Researcher: The target is a NikR nickel-binding C-terminal domain-containing protein from unclassified Euryarchaeota, possibly just one domain of it: MVVFSISMGSKELKDFDETWKALGYASRSDAIRNAVHKFAAQNKWTKITSESEHFLISIVYESKKKHNVHEVMHDFADVIHSSMHTHFNDTCVEQLVLRGDTGRVQEMLGHLASLKEVRVCNCIV

The starting design is an antibody Fv: VH: EVQLVESGGGLVQPGRSLKLSCLASGSMLELPSMKWIRQAPGKGLEWVASIGRNGRTTYYADTVKGRFTISRDNARNTLYLQMTSLRSEDTALYYCAAQPLGLIPGGIAFWGPGTVVTVSS VL: EIVLTQSPTTMAASPGEKVTLNCLASSSIHNVTWYQQKSGASPKLWIYGTSNLISGVPNRFSGSGSGTSYSLAISSMEAEDVATYYCLHTSRKGGYTFGAGTKLELK

The predicted pose of the binder on its target:
Amino acid sequence: MVVFSISMGSKELKDFDETWKALGYASRSDAIRNAVHKFAAQNKWTKITSESEHFLISIVYESKKKHNVHEVMHDFADVIHSSMHTHFNDTCVEQLVLRGDTGRVQEMLGHLASLKEVRVCNCIV
Amino acid sequence: EVQLVESGGGLVQPGRSLKLSCLASGSMLELPSMKWIRQAPGKGLEWVASIGRNGRTTYYADTVKGRFTISRDNARNTLYLQMTSLRSEDTALYYCAAQPLGLIPGGIAFWGPGTVVTVSS
Amino acid sequence: EIVLTQSPTTMAASPGEKVTLNCLASSSIHNVTWYQQKSGASPKLWIYGTSNLISGVPNRFSGSGSGTSYSLAISSMEAEDVATYYCLHTSRKGGYTFGAGTKLELK
Repeated sequence: MVVFSISMGSKELKDFDETWKALGYASRSDAIRNAVHKFAAQNKWTKITSESEHFLISIVYESKKKHNVHEVMHDFADVIHSSMHTHFNDTCVEQLVLRGDTGRVQEMLGHLASLKEVRVCNCIV
Repeated sequence: EVQLVESGGGLVQPGRSLKLSCLASGSMLELPSMKWIRQAPGKGLEWVASIGRNGRTTYYADTVKGRFTISRDNARNTLYLQMTSLRSEDTALYYCAAQPLGLIPGGIAFWGPGTVVTVSS
Repeated sequence: EIVLTQSPTTMAASPGEKVTLNCLASSSIHNVTWYQQKSGASPKLWIYGTSNLISGVPNRFSGSGSGTSYSLAISSMEAEDVATYYCLHTSRKGGYTFGAGTKLELK
């Protein structure tokens, strides 16, 4: 077991303490350990090491951002195998099956991730 | 970090062939996309060709399509550019370049120093 | 195909002067990437996603734009900023389009 310490602002720590207690963690250390684990797991997709040529992507965004999301999709049409658009109130969802070069797919995902208030979820199929 | 070193440039007559190599210092499996980019003397950058991680997906600029072939040997950590039917306008410094794993849009973060190709009679 | 037109072709600026380099796309694109190339050196990735600075790029640099019009700005010119700057867009055919570059010189 390795022990380390971090410094945090008091407001940030207060918000964190309220959150992990509400989620039912046993201690601050337990909550931090799980947060570190989730950070690593969430960022695994930025290191796509699989030889799979297929990716399943869901993009969730406000209708106001439709033009921006669709511009990216247009510029990466070479890797989009199929797409489905769904409206829900002022929220849009794009479900994409991507097929092609891993580098182009990663580039597309990076462009989408750089858009404000656009959420990208992906998995390797 | 990953270093890229090109070789195989030289002086060649129009209509002839030349094969460029690029050796990567680390595993090319960490380089999902590799590219050749050229720069004519006193001119700007021009993308030439790209190849995906497994070597199956390739892209070519219209100016070289049908004449150049990009390939990679991941076991030898080497990228290749086979150039045929060379023309004077192919004279340039040829860069080997690569996209790392990760979400950096525009994707080309690693560059070699380049190898000079001169096509002249 | 998308053509990127950079202007001016050459620009000179005094130390401390504000600099703006332009990149005009022939039709609407989602963003541009900027590269810095110093004489005799390989290009360096400088700004990605229109406005995101690469680690180590001085905060005096910024990028902006949308649609067809994009720019790179330097709030206060320094001698180390002398270079040629290229904008880049990914091609819809899976390749890349560079602008012709703007050579920035010290006045």

How does it sit?

Modeller: It lies across the target helix running from Thr102 to Ser114, with VH reaching toward target Trp45 and Glu53, and VL covering target Glu71 to Phe76. Numbering is sequential along each chain, and residues not marked VH or VL are the target's. All structures and outcomes here are computed predictions of the interface, not measurements.

Researcher: What happens with VH proline 105 to threonine, VL histidine 30 to leucine and VL tyrosine 96 to histidine?

Modeller: VH Pro105 rests on Gly110 and His111. VL His30 lies against Glu71 and Val72 and hydrogen bonds to Asp75 and His111, while VL Tyr96 bonds to Glu107. The mutant ranks far lower than the start, with no reliable placement. Leucine cannot make histidine's side-chain bonds, but any of the changes could be responsible.

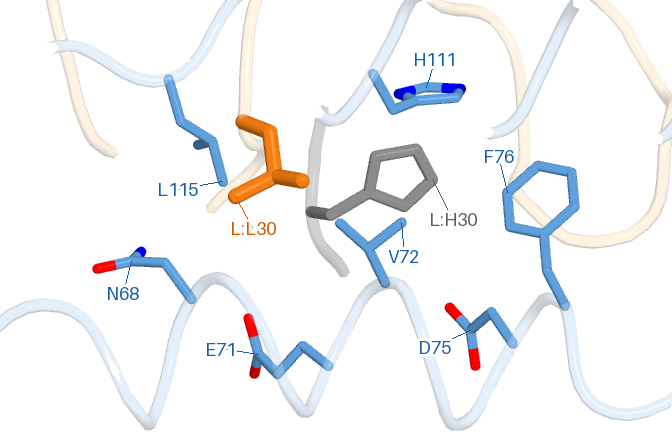
VL histidine 30 to leucine near target Glu71, Asp75 and His111, with the old side chain gray, the new one orange and target residues blue. In every panel, a dashed line is a polar contact in that particular model; the discussion ignores those that don't recur across predictions.

Researcher: And VH arginine 53 to threonine, VL arginine 92 to isoleucine and VL tyrosine 96 to lysine?

Modeller: VH Arg53 hydrogen bonds to the Ile48 backbone. VL Arg92 bonds to His74 and forms a salt bridge with Asp75, and VL Tyr96 holds Glu107. The combination is predicted to be very damaging, and its position is uncertain. Disturbing several polar contacts together may be too much.

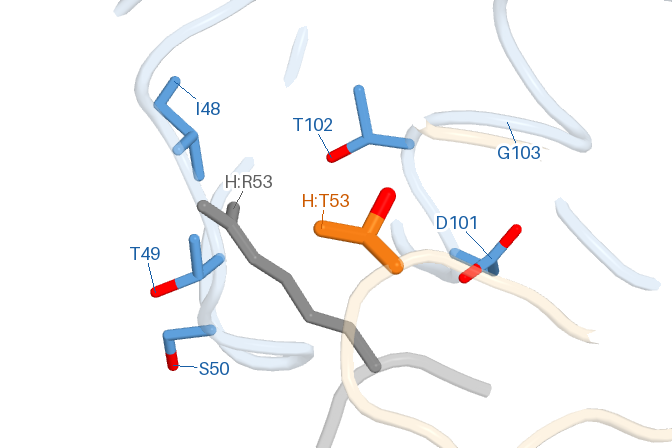
VH arginine 53 to threonine beside target Ile48, Thr49 and Thr102.

Researcher: What about VH arginine 56 to lysine, VH leucine 103 to phenylalanine and VL asparagine 31 to alanine?

Modeller: VH Arg56 pairs with Glu53, VH Leu103 sits against Trp45 and Leu109, and VL Asn31 bonds to His111. These changes are predicted to be tolerated, without a gain. The phenylalanine keeps both hydrophobic partners, the lysine only grazes Glu51, and the alanine has no lasting contact. The lost salt bridge and hydrogen bond therefore seem dispensable.

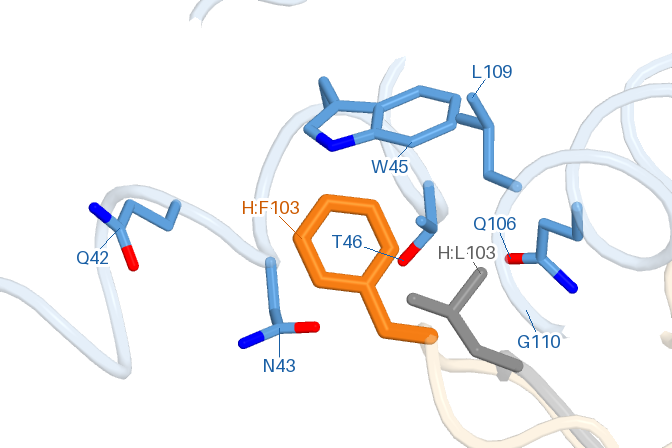
VH leucine 103 to phenylalanine near target Trp45 and Leu109.

Researcher: And VH leucine 103 to phenylalanine alone?

Modeller: With only that partner of Trp45 and Leu109 replaced, the rank is about the same. This time the ring just brushes Gln106, VH Pro105 leaves Gly110, and VH Arg56 picks up Glu51. Extra bulk apparently finds no consistent seat.

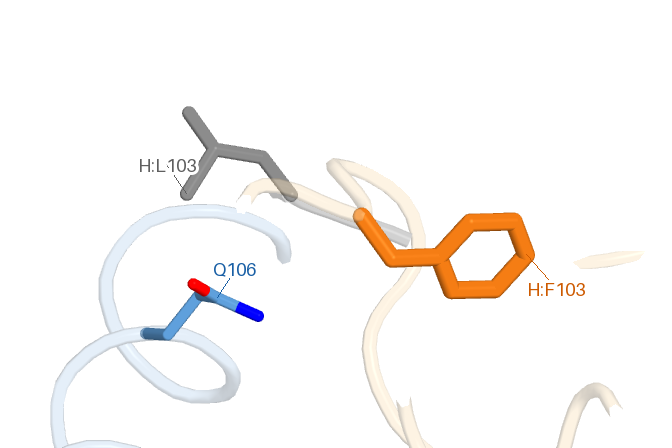
VH leucine 103 to phenylalanine by target Gln106, with the old binder laid onto the new pose.

Researcher: How about VH isoleucine 51 to leucine, VL arginine 92 to tryptophan and VL glycine 94 to threonine?

Modeller: VH Ile51 has no regular target contact, VL Arg92 engages His74 and Asp75, and VL Gly94 skims Asp78 and Arg104. The modelled interaction gets much weaker, with no dependable pose. A large ring and a lost glycine could distort VL's third loop, though neither change is isolated.

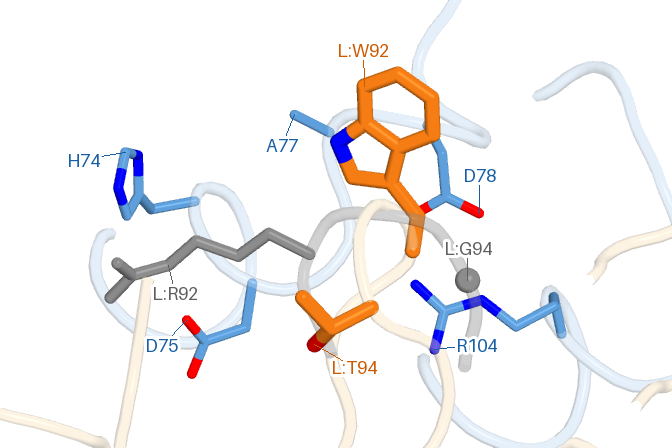
VL arginine 92 to tryptophan and glycine 94 to threonine near target His74, Asp75, Asp78 and Arg104, with the mutant laid onto the earlier pose.

Researcher: What does VH leucine 103 to methionine do?

Modeller: It puts a flexible chain where leucine meets Trp45 and Leu109. Affinity is expected to stay about level. Methionine keeps only Trp45, and VL loses some contact with Asp75. The site seems to accept varied hydrophobic shapes.

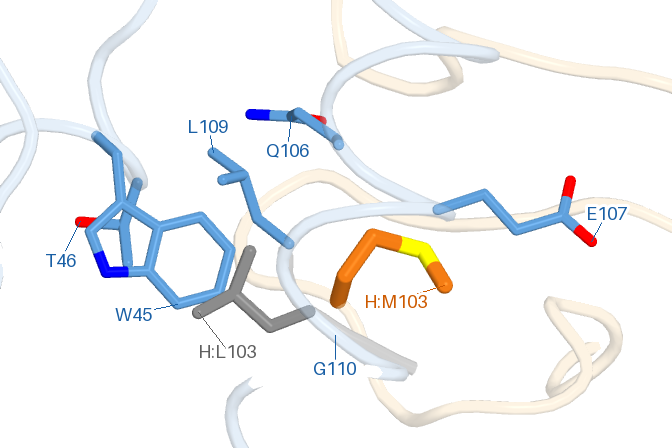
VH leucine 103 to methionine near target Trp45 and Leu109.

Researcher: And VL threonine 90 to leucine?

Modeller: The threonine touches Phe76 and hydrogen bonds to Arg104. This change is expected to reduce affinity, and the mutant cannot be placed with confidence. Leucine is larger and lacks the hydroxyl, so a small polar residue probably suits this spot beside Arg104 and Glu107.

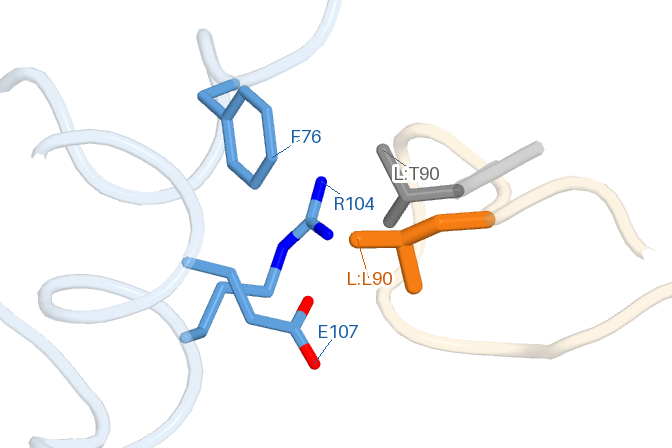
VL threonine 90 to leucine among target Phe76, Arg104 and Glu107.

Researcher: What about VH proline 32 to glycine, tyrosine 59 to valine and proline 100 to valine?

Modeller: VH Pro32 lies on Gly103, VH Tyr59 leans on Arg104, and VH Pro100 grazes Gln106. The mutant ranks lower, its pose unresolved. Removing prolines may loosen the loops, and valine has less reach than tyrosine, but the effects cannot be separated.

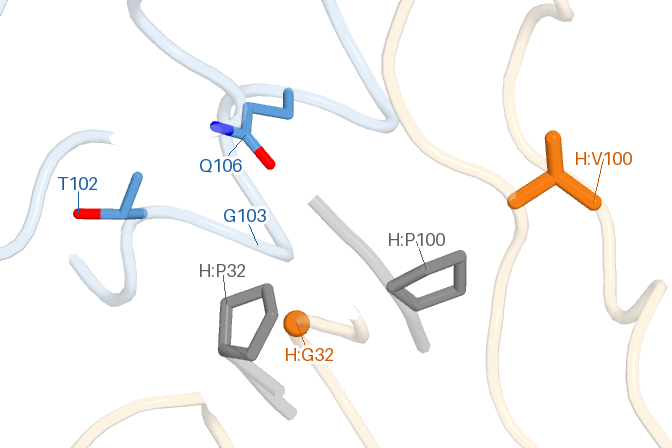
VH proline 32 to glycine and proline 100 to valine near target Thr102, Gly103 and Gln106.

Researcher: And VL serine 91 to alanine?

Modeller: The serine makes only glancing contact with Asp75 and Arg104. The modelled interaction gets stronger, and this mutant replaces the start as the incumbent. Alanine itself just brushes Arg104, but VH Gly106's backbone and VL Thr90 gain hydrogen bonds to Glu107, while some VL contacts with Glu71 and Asp75 go. Dropping the hydroxyl may let the Fv settle toward Glu107.

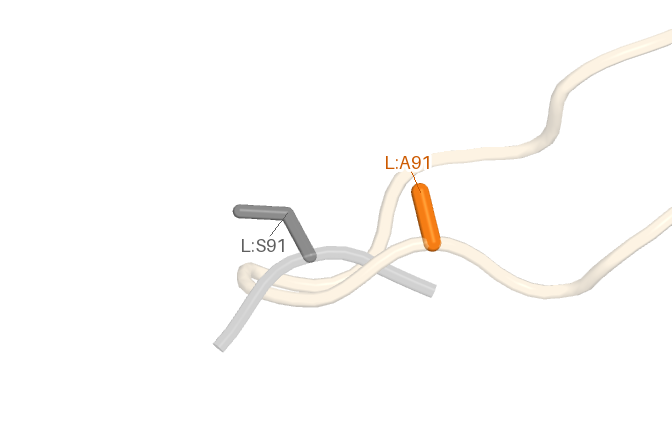
VL serine 91 to alanine, with no target residue close enough to be drawn.

Researcher: What of VH proline 105 to histidine, VH glycine 106 to arginine and VL glycine 94 to glutamate?

Modeller: VH Pro105 covers Gly110 and His111, VH Gly106 bonds to Glu107, and VL Gly94 skims Arg104. A large drop in affinity is predicted, and no trustworthy pose emerges. Although the new charges look complementary, there may be no room for such side chains against the helix.

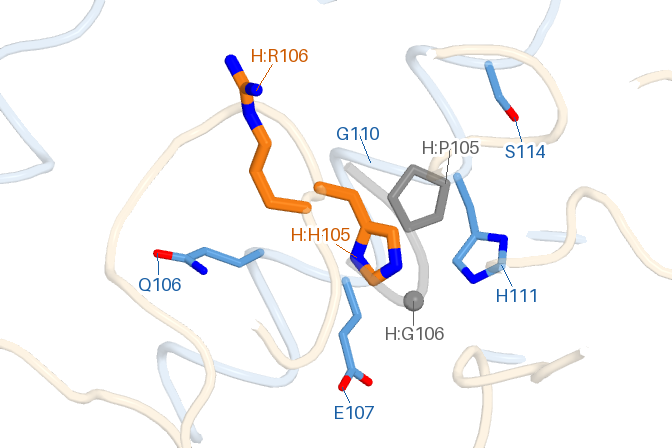
VH proline 105 to histidine and glycine 106 to arginine near target Glu107, Gly110 and His111.

Researcher: And VL arginine 92 to phenylalanine?

Modeller: In the incumbent, that arginine forms a salt bridge with Asp75. The change is predicted to be tolerated, ranking about level, so the arginine stays. Phenylalanine makes only faint contact with Asp75 and Arg104, suggesting the salt bridge contributes little here.

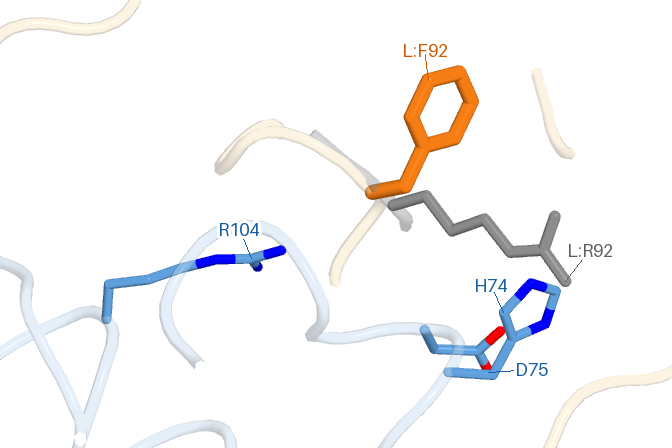
VL arginine 92 to phenylalanine near target His74, Asp75 and Arg104.

Researcher: How about VH arginine 53 to glutamine, VH leucine 103 to proline and VL arginine 92 to lysine?

Modeller: VH Arg53 now bonds to the Thr46 backbone, VH Leu103 touches Trp45, Gln106 and Leu109, and VL Arg92 pairs with Asp75. Together the changes are predicted to be advantageous, giving a new incumbent. Glutamine bonds to Thr102 and the Ile48 backbone and lies against Thr49. Proline keeps Leu109, lysine rests on Asp75, and VL Asn31 gains a bond to Ser114. Glutamine may fit the polar loop better and proline may stiffen VH's third loop, but the credit belongs to the set.

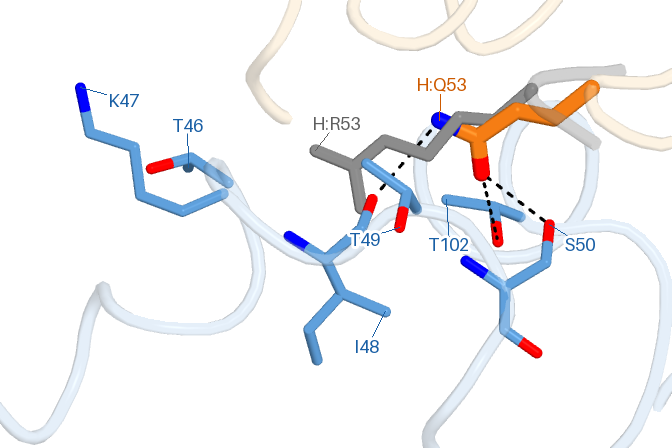
VH arginine 53 to glutamine among target Thr46, Ile48, Thr49 and Thr102.

Researcher: And VH leucine 101 to isoleucine, VL asparagine 31 to proline and VL glycine 95 to alanine?

Modeller: VH Leu101 touches Thr46, VL Asn31 bonds to His111 and Ser114, and VL Gly95 has no persistent contact. This set is expected to enhance affinity and becomes the incumbent. Isoleucine keeps Thr46, proline nestles against His111 and Ser114, and alanine stays clear. VL His30 leaves Glu71 and gains bonds to His111 and Ser114, while VH Gln53 loses Thr102. Proline may hold VL's first loop against the helix end, though its share is unknown.

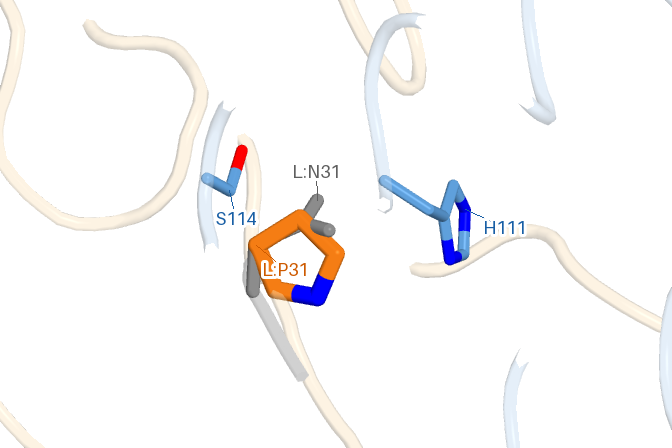
VL asparagine 31 to proline beside target His111 and Ser114.

Researcher: What about VH isoleucine 101 to leucine, VL threonine 90 to glutamine and VL tyrosine 96 to aspartate?

Modeller: VH Ile101 touches Thr46, VL Thr90's backbone bonds to His111, and VL Tyr96 bonds to Glu107. The mutant ranks far below the incumbent, with its placement in doubt. Earlier designs accommodate the leucine, so the VL changes are likelier causes: aspartate could repel Glu107, and glutamine may crowd the site.

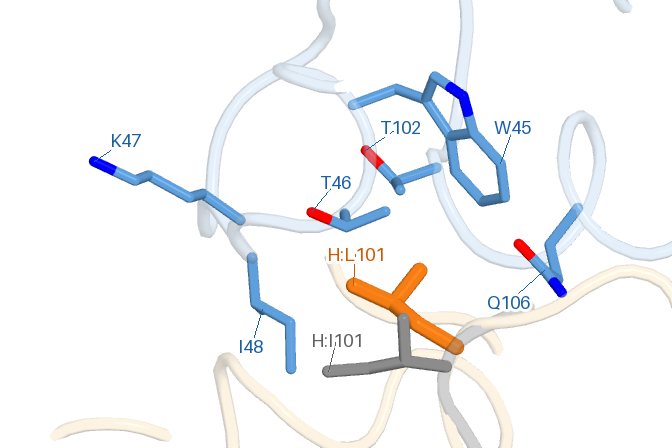
VH isoleucine 101 to leucine near target Trp45, Thr46 and Gln106.

Researcher: Which design is best overall?

Modeller: The incumbent, carrying VH Gln53, Ile101 and Pro103 with VL Pro31, Ala91, Lys92 and Ala95: VH: EVQLVESGGGLVQPGRSLKLSCLASGSMLELPSMKWIRQAPGKGLEWVASIGQNGRTTYYADTVKGRFTISRDNARNTLYLQMTSLRSEDTALYYCAAQPIGPIPGGIAFWGPGTVVTVSS VL: EIVLTQSPTTMAASPGEKVTLNCLASSSIHPVTWYQQKSGASPKLWIYGTSNLISGVPNRFSGSGSGTSYSLAISSMEAEDVATYYCLHTAKKGAYTFGAGTKLELK

It ranks far higher than the start, and its predicted interface is moderately confident.

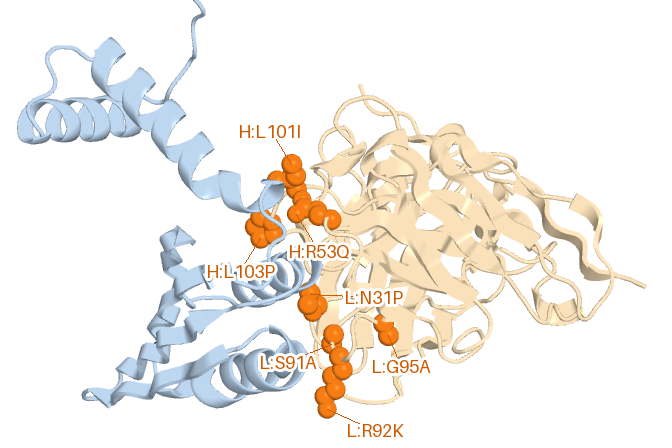
The final complex, with the target pale blue, the binder pale orange and side chains that differ from the start as orange spheres.

Researcher: So what does this target want from a binder?

Modeller: The predictions favor a close fit along the Thr102 to Ser114 helix. VH Gln99, Gly102 and Gly106 bond to Gly103, Gln106 and Glu107, the glycines through their backbones. VL Tyr96 also bonds to Glu107, VH Tyr59 covers Arg104, and VL His30 and Pro31 hold the far end. Compact nonpolar residues suit VH Pro32, Pro105 and VL Ala91, and a small polar one suits VL Thr90. VH position 103 accepts several nonpolar shapes, while the peripheral salt bridges seem optional.

Avoid enlarging VL Thr90. Be wary too of replacing VL Tyr96, VL Gly94 or VH Pro105 and Gly106, although the evidence there comes only from combined changes.